# Substitutions in a minibinder against a uL14 family ribosomal protein

The surface covered by the binder is a patch of β-strands and an adjoining loop on a uL14 family ribosomal protein from Candidatus Hodgkinia cicadicola. It presents arginine and lysine side chains alongside hydrophobic ones, and the 91-residue binder meets it with helices 1 and 3 and nearby loops.

Target sequence: MILPRSVVKVIDNSGIKFIRCIKITGSTNKRWAKYGELIKASAIVVYPRSKIKQGSVVNALIIRCIKPFNRTLGYIKFNENSVIILSDKLEPIGTRIFGPVLRELKVTNQNIFSLINDVV

Starting binder sequence: GGPPYQALARMAPEVRRDYAEDLRDVVKANPGASLRELRRAYGRENPDLRLLLFGDPNVELSPDDPRLRAWFMALMNSPEYREVAAEDEHQ

In silico complex, binder last:
Amino acid sequence: MILPRSVVKVIDNSGIKFIRCIKITGSTNKRWAKYGELIKASAIVVYPRSKIKQGSVVNALIIRCIKPFNRTLGYIKFNENSVIILSDKLEPIGTRIFGPVLRELKVTNQNIFSLINDVV
Amino acid sequence: GGPPYQALARMAPEVRRDYAEDLRDVVKANPGASLRELRRAYGRENPDLRLLLFGDPNVELSPDDPRLRAWFMALMNSPEYREVAAEDEHQ
């Protein structure tokens, strides 16, 4: 799960390397975010050629969590929390997601369908 | 990235306020603490400063480090910090 002030790795080719969560998008009572949920964040580390500047506010979609994802026949556990970056219109800024993505996210988040190369 | 005070100045106002709220929380939690003690506590509450200021998640943040001192001073003198500190006093 991702909380405000969490530092999260970016796993797309948007030009951002790390973000810090500012707040969870949605209900005012929500104190954490999980797979497939949106956060508002700051870009804390960017790549040198990035069009996105360090210190910018961005929207991010959670792709991986350290907390296990339960399935009928066991669970899937990632070694990291990670996100991809979305525009103000909630469309992906990058063109691909690096590494595996949960099948369930592909179904619930159709806007990232074309970026997915590997499904688990 | 660049010098700490320039890095803070380049950030969006909402981002500066987010860091300022962290500083206010640290000050409230440490009544009577010296600036050095506050810098140490702030570094512990904001481990992302290792990435932001040094590009290295494994560096130890010393309260005496020049980049942390510069960041801390820039934040304390920022309009965003004055705003959040004033809001707290009126509660």
């Amino acid at each position: 799960m991702i909380l405000p002030r969490s530092v999260v790795k970016v796993i797309d080719n948007s030009g951002i390397k790390f973000i810090r969560c500012i707040k969870i998008t949605g209900s005012t009572n929500k104190r954490w975010a999980k797979y497939g949920e949106l956060i508002k964040a700051s870009a804390i580390v960017v790549y040198p050629r990035s069009k996105i500047k360090q210190g910018s506010v961005v929207n991010a979609l959670i792709i991986r969590c350290i907390k296990p994802f339960n399935r009928t026949l066991g669970y899937i556990k990632f070694n990291e929390n990670s996100v991809i970056i979305l525009s103000d219109k909630l469309e992906p800024i990058g063109t691909r997601i690096f590494g595996p993505v949960l099948r369930e996210l592909k179904v619930t988040n159709q806007n990232i369908f074309s970026l997915i190369n590997d499904v688990v | 990235g660049g010098p700490p005070y320039q890095a803070l100045a380049r950030m969006a106002p909402e981002v500066r306020r987010d860091y300022a709220e962290d500083l206010r929380d640290v000050v409230k939690a440490n009544p009577g603490a010296s600036l050095r003690e506050l810098r140490r506590a702030y570094g512990r509450e904001n481990p992302d400063l290792r990435l932001l200021l040094f590009g290295d998640p494994n560096v130890e943040l010393s309260p005496d480090d020049p980049r942390l001192r510069a960041w801390f001073m820039a934040l304390m003198n920022s309009p965003e910090y004055r705003e959040v500190a004033a809001e707290d006093e009126h509660q």

All structures are computed, and each substitution's effect is inferred from the modelled interface rather than measured. Every step alters the binder's parent sequence, the best design up to that point.

## Tyr19Val

The Tyr19Val variant is predicted to bind more weakly than the parent sequence. In helix 1, Tyr19 packs against target Arg20, whereas the variant has no reliable placement on the target. Valine probably lacks the reach and broad face that let an aromatic ring lie along arginine. Tyr19 stays.

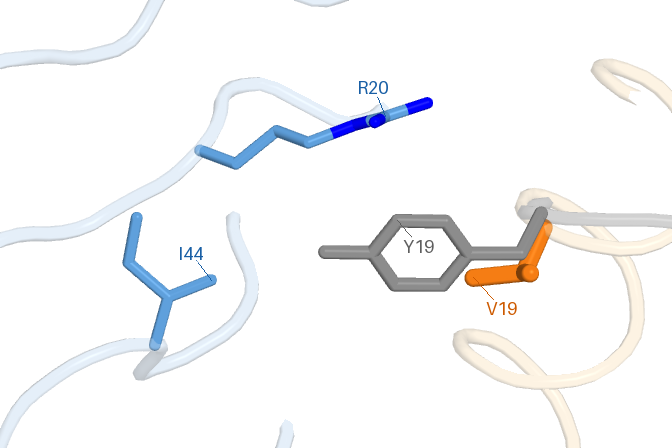
Tyr19Val overlaid on the parent pose near target Arg20 and Ile44, with the old side chain gray, the new one orange and target residues blue. These views use one predicted model apiece and draw its polar contacts as dashes; the description keeps to bonds found in a majority of the models.

## Glu14His and Leu52Met

Introduced together, Glu14His and Leu52Met loosen predicted binding. Glu14 in helix 1 forms a salt bridge with target Lys40, and Leu52 in helix 3 rests against target Ile44 and Gln54. The variant docks uncertainly, perhaps through lost charge, altered packing or both, and is dropped.

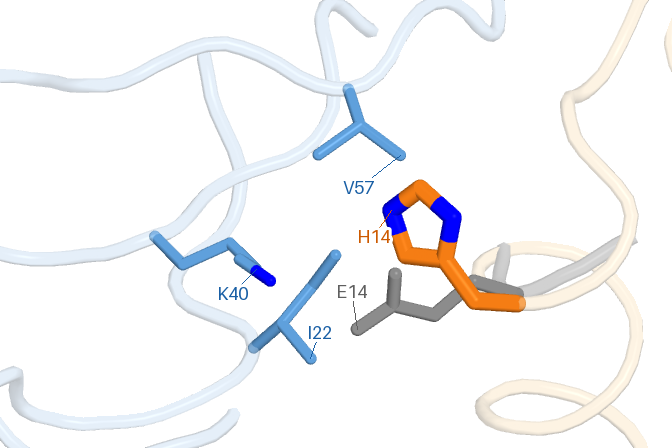
Glu14His overlaid on the parent pose near target Ile22, Lys40 and Val57.

## Glu21Lys and Asn46His

Glu21Lys with Asn46His seems to enhance predicted affinity greatly. Position 21 in helix 1 only grazes target Arg5 with either side chain, and in a loop, His46 gives up the hydrogen bond from Asn46 to target Arg20. These local contacts do not explain the gain.

Elsewhere, binder Met11 gains packing on target Gln54, and Val15 on target Gly55. Leu52 trades packing on Gln54 for a backbone hydrogen bond, while Asp22 loses packing on Arg5. Both substitutions enter the parent sequence.

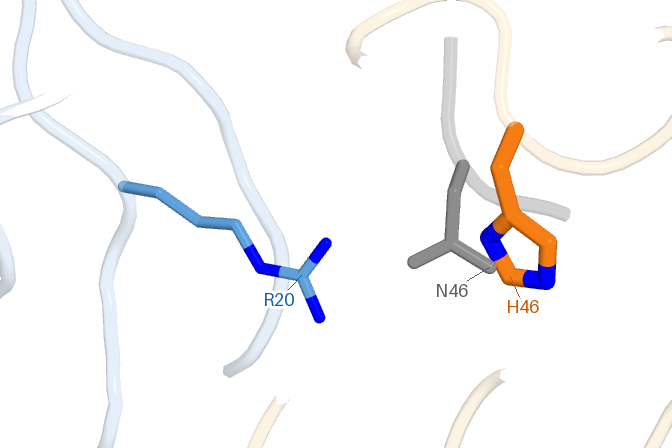
Asn46His beside target Arg20.

## Asp18Gln

Asp18Gln impairs predicted binding. Asp18 in helix 1 forms a salt bridge with target Arg20 and packs on Ile22. With neutral glutamine, the binder adopts a different pose in which this residue lies against target Ile44. The lost charge pair may account for the shift, and the parent sequence is unchanged.

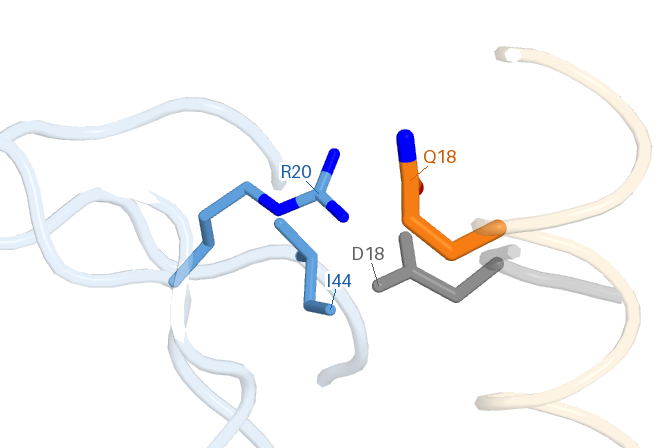
Asp18Gln near target Arg20 and Ile44, with the old binder overlaid on the new pose.

## Asp18Gln and Phe54Tyr

The variant combining Asp18Gln and Phe54Tyr is predicted to bind more strongly than the parent sequence. Gln18 again gives up the salt bridge, but now keeps the packing on target Ile22 and hydrogen-bonds to the backbone of target Cys21. Binder Val15 loses its contact with Gly55.

Binder position 54, in helix 3, has no consistent target contact as either residue. Because Asp18Gln alone fares worse, Tyr54 appears to help indirectly, at least alongside Gln18. Both are carried forward.

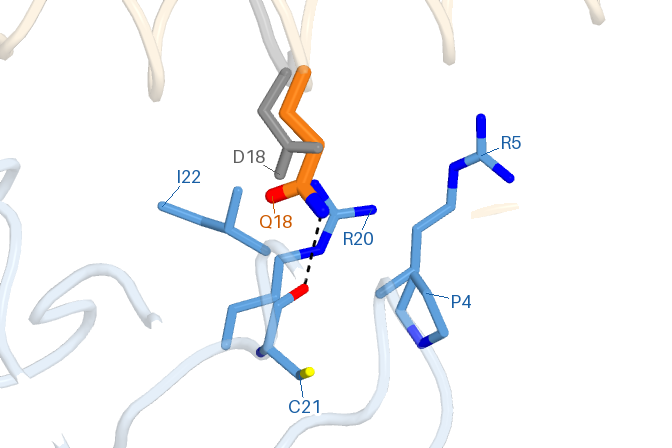
Asp18Gln near target Arg5, Arg20, Cys21 and Ile22.

## Leu52Ile

Placed in the parent sequence, Leu52Ile sharply loosens predicted binding. Leu52 makes a backbone hydrogen bond with target Gln54, but its isomer leaves the complex without a dependable pose. Side-chain shape may matter for positioning this part of helix 3. Leucine is retained.

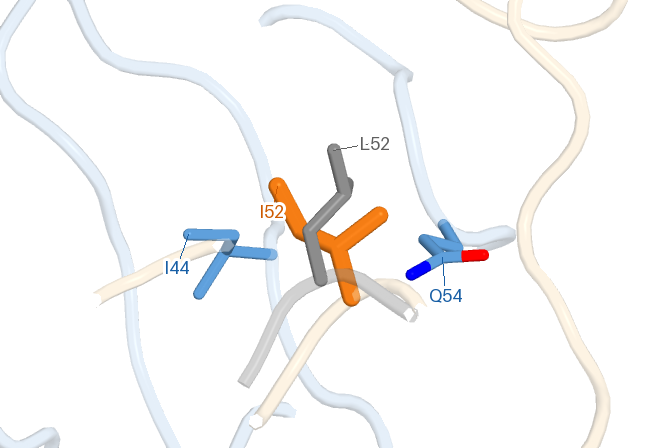
Leu52Ile overlaid on the parent pose near target Ile44 and Gln54.

## Glu14Ala and Asp48Lys

Glu14Ala with Asp48Lys appears to diminish predicted affinity greatly. Glu14 pairs with target Lys40 and packs on Ile22, while Asp48 in helix 3 pairs with target Arg20 and packs on Val7. Removing one negative charge and reversing another plausibly disfavors this basic surface. No convincing complex emerges, and neither is kept.

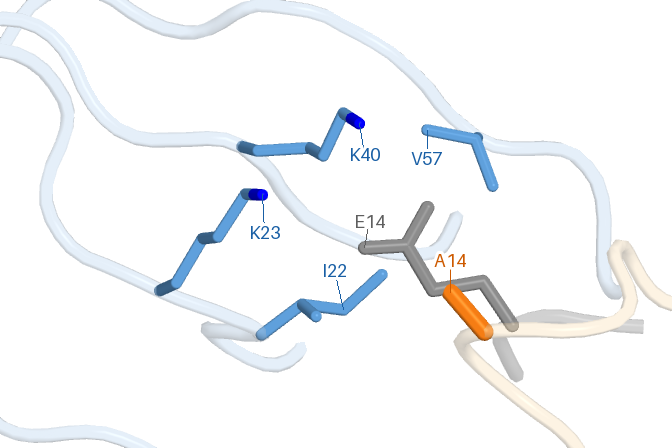
Glu14Ala overlaid on the parent pose near target Ile22, Lys23, Lys40 and Val57.

## Arg10Gly

Arg10Gly leaves predicted binding about where it was. Neither residue at this loop position holds a lasting target contact, which may explain the tolerance. Binder Gln18 gains packing on target Arg5, while binder Gln6 loses its packing and backbone hydrogen bond with target Gln54. The parent sequence keeps Arg10.

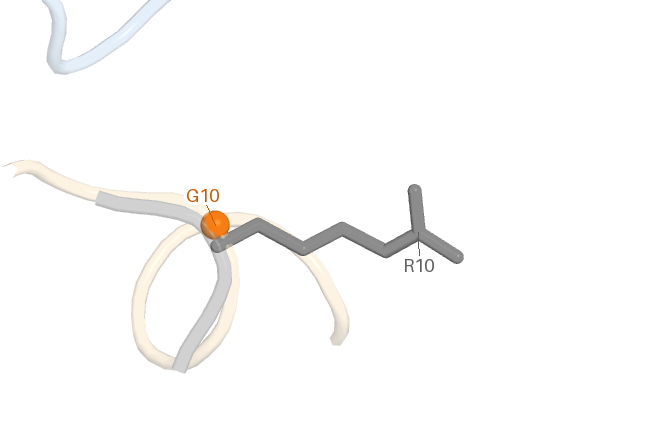
Arg10Gly, with no target residue close enough to be drawn.

## Val15Asn and Leu52Ile

For the Val15Asn and Leu52Ile variant, predicted binding is far weaker than for the parent sequence. Val15 in helix 1 sits against target Ser42, and Leu52 supplies the backbone bond to Gln54. The variant cannot be placed with confidence and is discarded. Leu52Ile is damaging alone, so the effect of polar Asn15 remains unknown.

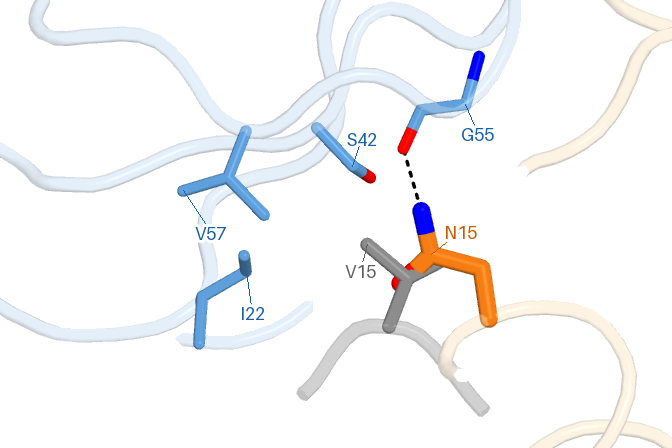
Val15Asn near target Ile22, Ser42, Gly55 and Val57.

## Glu14Lys and Leu51Phe

Built into the parent sequence, Glu14Lys and Leu51Phe greatly loosen predicted binding. Lysine replaces the acidic partner of target Lys40 with a like charge. In helix 3, phenylalanine may crowd the patch of target Phe18, Ile44 and Val45 that Leu51 covers. Either could explain the unsettled pose, and both are dropped.

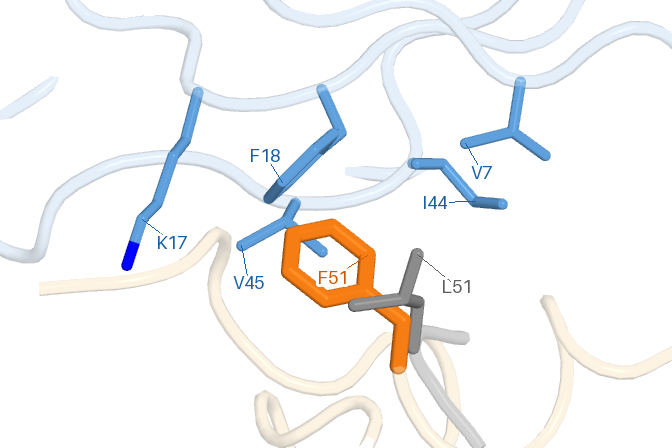
Leu51Phe overlaid on the parent pose near target Val7, Phe18, Ile44 and Val45.

## Lys21Glu

Lys21Glu seems to enhance predicted affinity. Lys21 only brushes target Arg5, whereas the restored glutamate forms a salt bridge with it, a likely source of the gain. Binder Gln18 also gains packing on Arg5, although Asp25 loses its salt bridge there. Glu21 is carried forward. The reversal suggests that the earlier joint gain owes more to Asn46His, though the background now differs.

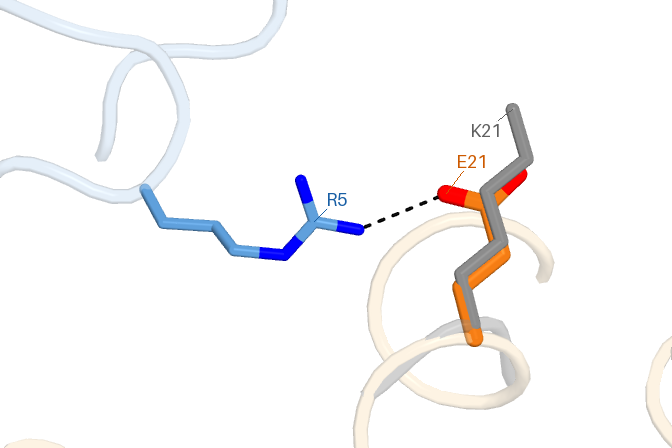
Lys21Glu beside target Arg5.

## Asp22Asn and Leu51Ala

Asp22Asn with Leu51Ala severely impairs predicted binding. Asp22 in helix 1 forms salt bridges with target Arg5 and Arg20, which neutral asparagine cannot do. Alanine offers little to the hydrophobic patch beneath Leu51. The variant has no reliable docking and is set aside, with the two effects unseparated.

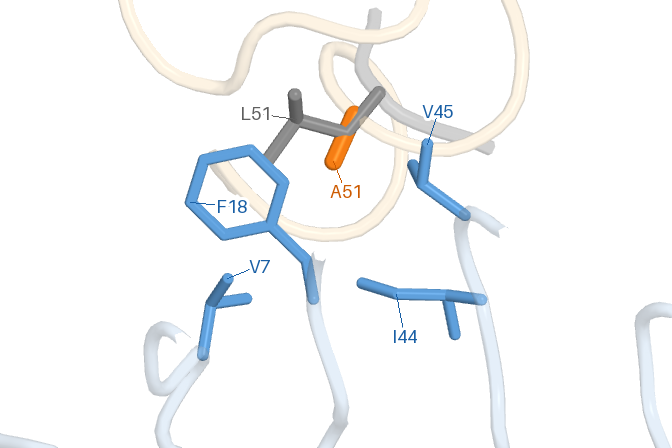
Leu51Ala near target Val7, Phe18, Ile44 and Val45.

## Gln6Leu and Gln18Tyr

The Gln6Leu and Gln18Tyr variant is expected to bind far more weakly than the parent sequence. Gln6, in a loop, packs on target Gln54 and shares a backbone hydrogen bond with it. Gln18 lies against target Arg5 and Ile22 while bonding to Cys21, an arrangement a rigid ring may not reproduce. The pose becomes uncertain, and both glutamines stay.

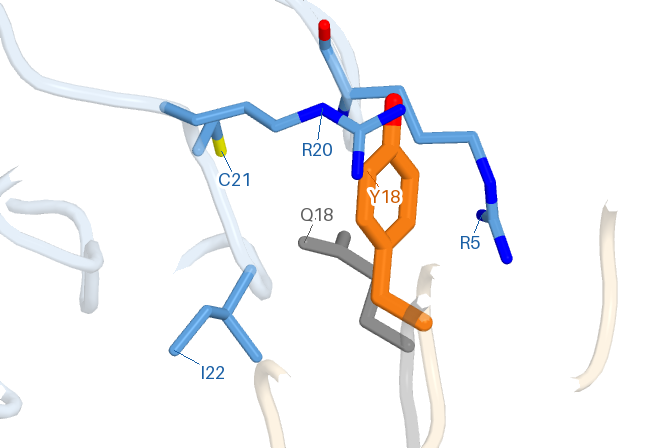
Gln18Tyr overlaid on the parent pose near target Arg5, Arg20, Cys21 and Ile22.

## Asp22Trp

Engineered into the parent sequence, Asp22Trp markedly loosens predicted binding. A bulky, neutral ring replaces the small carboxylate that links target Arg5 and Arg20, and no trustworthy complex results. This single substitution suggests that the site favors a compact acid. Asp22 is retained.

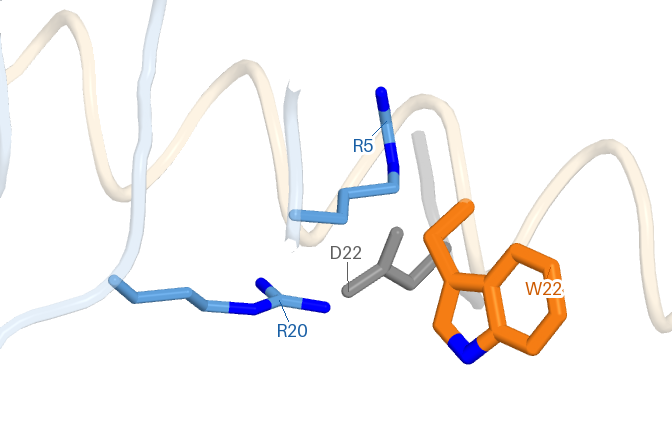
Asp22Trp overlaid on the parent pose near target Arg5 and Arg20.

## Gln18Ser and His46Asn

Gln18Ser with His46Asn appears to diminish predicted affinity greatly. Serine may be too short to reach the backbone of target Cys21 as Gln18 does. His46 makes only glancing contact with target Arg20, so any cost of reverting it is probably indirect. The variant's placement is unresolved, and neither substitution is adopted.

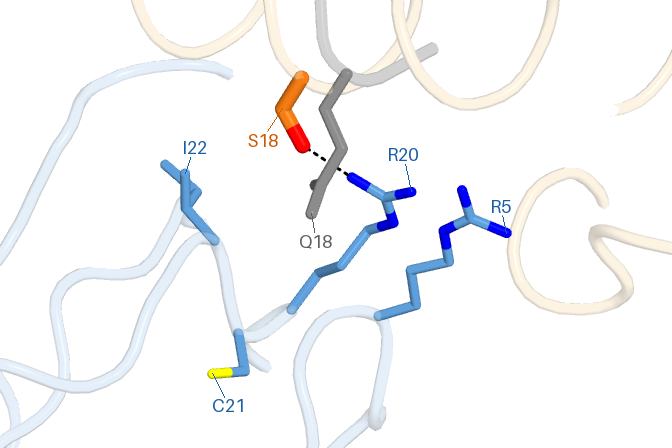
Gln18Ser near target Arg5, Arg20, Cys21 and Ile22.

## Tyr19Lys and Glu21Gly

Tyr19Lys with Glu21Gly strongly impairs predicted binding. Lysine puts a positive charge where the ring packs on target Arg20, and glycine removes the partner of target Arg5 and may destabilize helix 1. Either could underlie the poorly defined complex. The parent sequence stands.

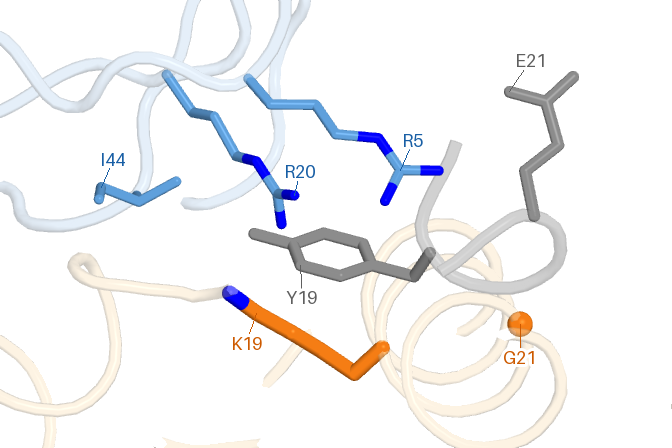
Tyr19Lys and Glu21Gly near target Arg5, Arg20 and Ile44.

## Glu14Phe and Asp22Glu

With Glu14Phe and Asp22Glu, predicted binding is far weaker than that of the parent sequence. Phenylalanine cannot form the salt bridge to target Lys40. Glu22 keeps its charge, but its extra length may misalign it with target Arg5 and Arg20. No dependable pose is found to distinguish these explanations, and both substitutions are dropped.

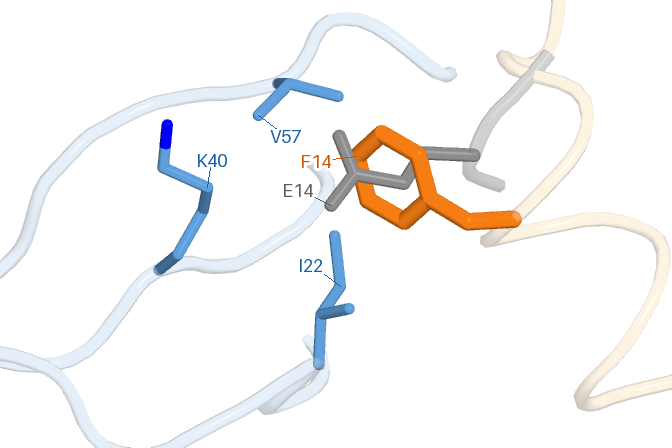
Glu14Phe overlaid on the parent pose near target Ile22, Lys40 and Val57.

## The resulting design

The best design carries Asp18Gln, Asn46His and Phe54Tyr, with position 21 back at glutamate. Its interface is confidently modelled, and its predicted binding is far stronger than that of the starting design.

Final binder sequence: GGPPYQALARMAPEVRRQYAEDLRDVVKANPGASLRELRRAYGREHPDLRLLLYGDPNVELSPDDPRLRAWFMALMNSPEYREVAAEDEHQ

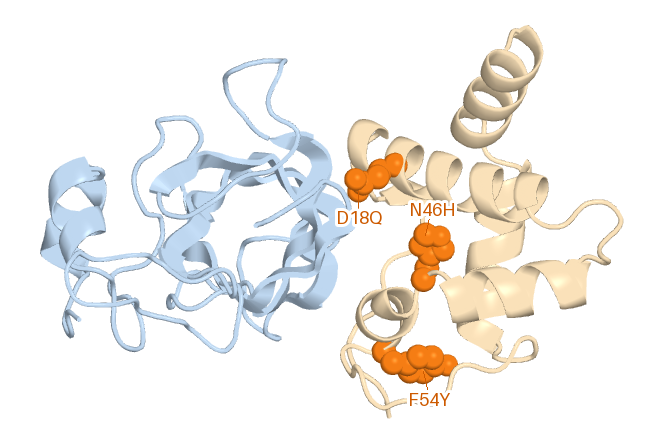
The final complex, with the target pale blue, the binder pale orange and side chains that differ from the start as orange spheres.

## What the target favors

The predictions favor acidic binder residues facing the target's basic ones: Glu14 for Lys40, Glu21 for Arg5, Asp48 for Arg20, and Asp22 for both arginines. They also favor aromatic Tyr19 against target Arg20, and Leu51 over target Phe18, Ile44 and Val45. Binder Val15 covers target Ser42, while Gln6, Met11, Ala12 and Leu52 hold the target's Gln54–Gly55 segment through packing and backbone hydrogen bonds.

Binder Gln18, which reaches the backbone of target Cys21, is favored in combination with Tyr54. Both Tyr54 and His46 accompany predicted gains despite making little or no target contact.

The clearest changes to avoid, each tested alone, are valine at binder position 19, tryptophan at 22 and isoleucine at 52. The predictions also disfavor removing the charge at 14 or 48 and resizing Leu51, although that evidence comes only from paired substitutions.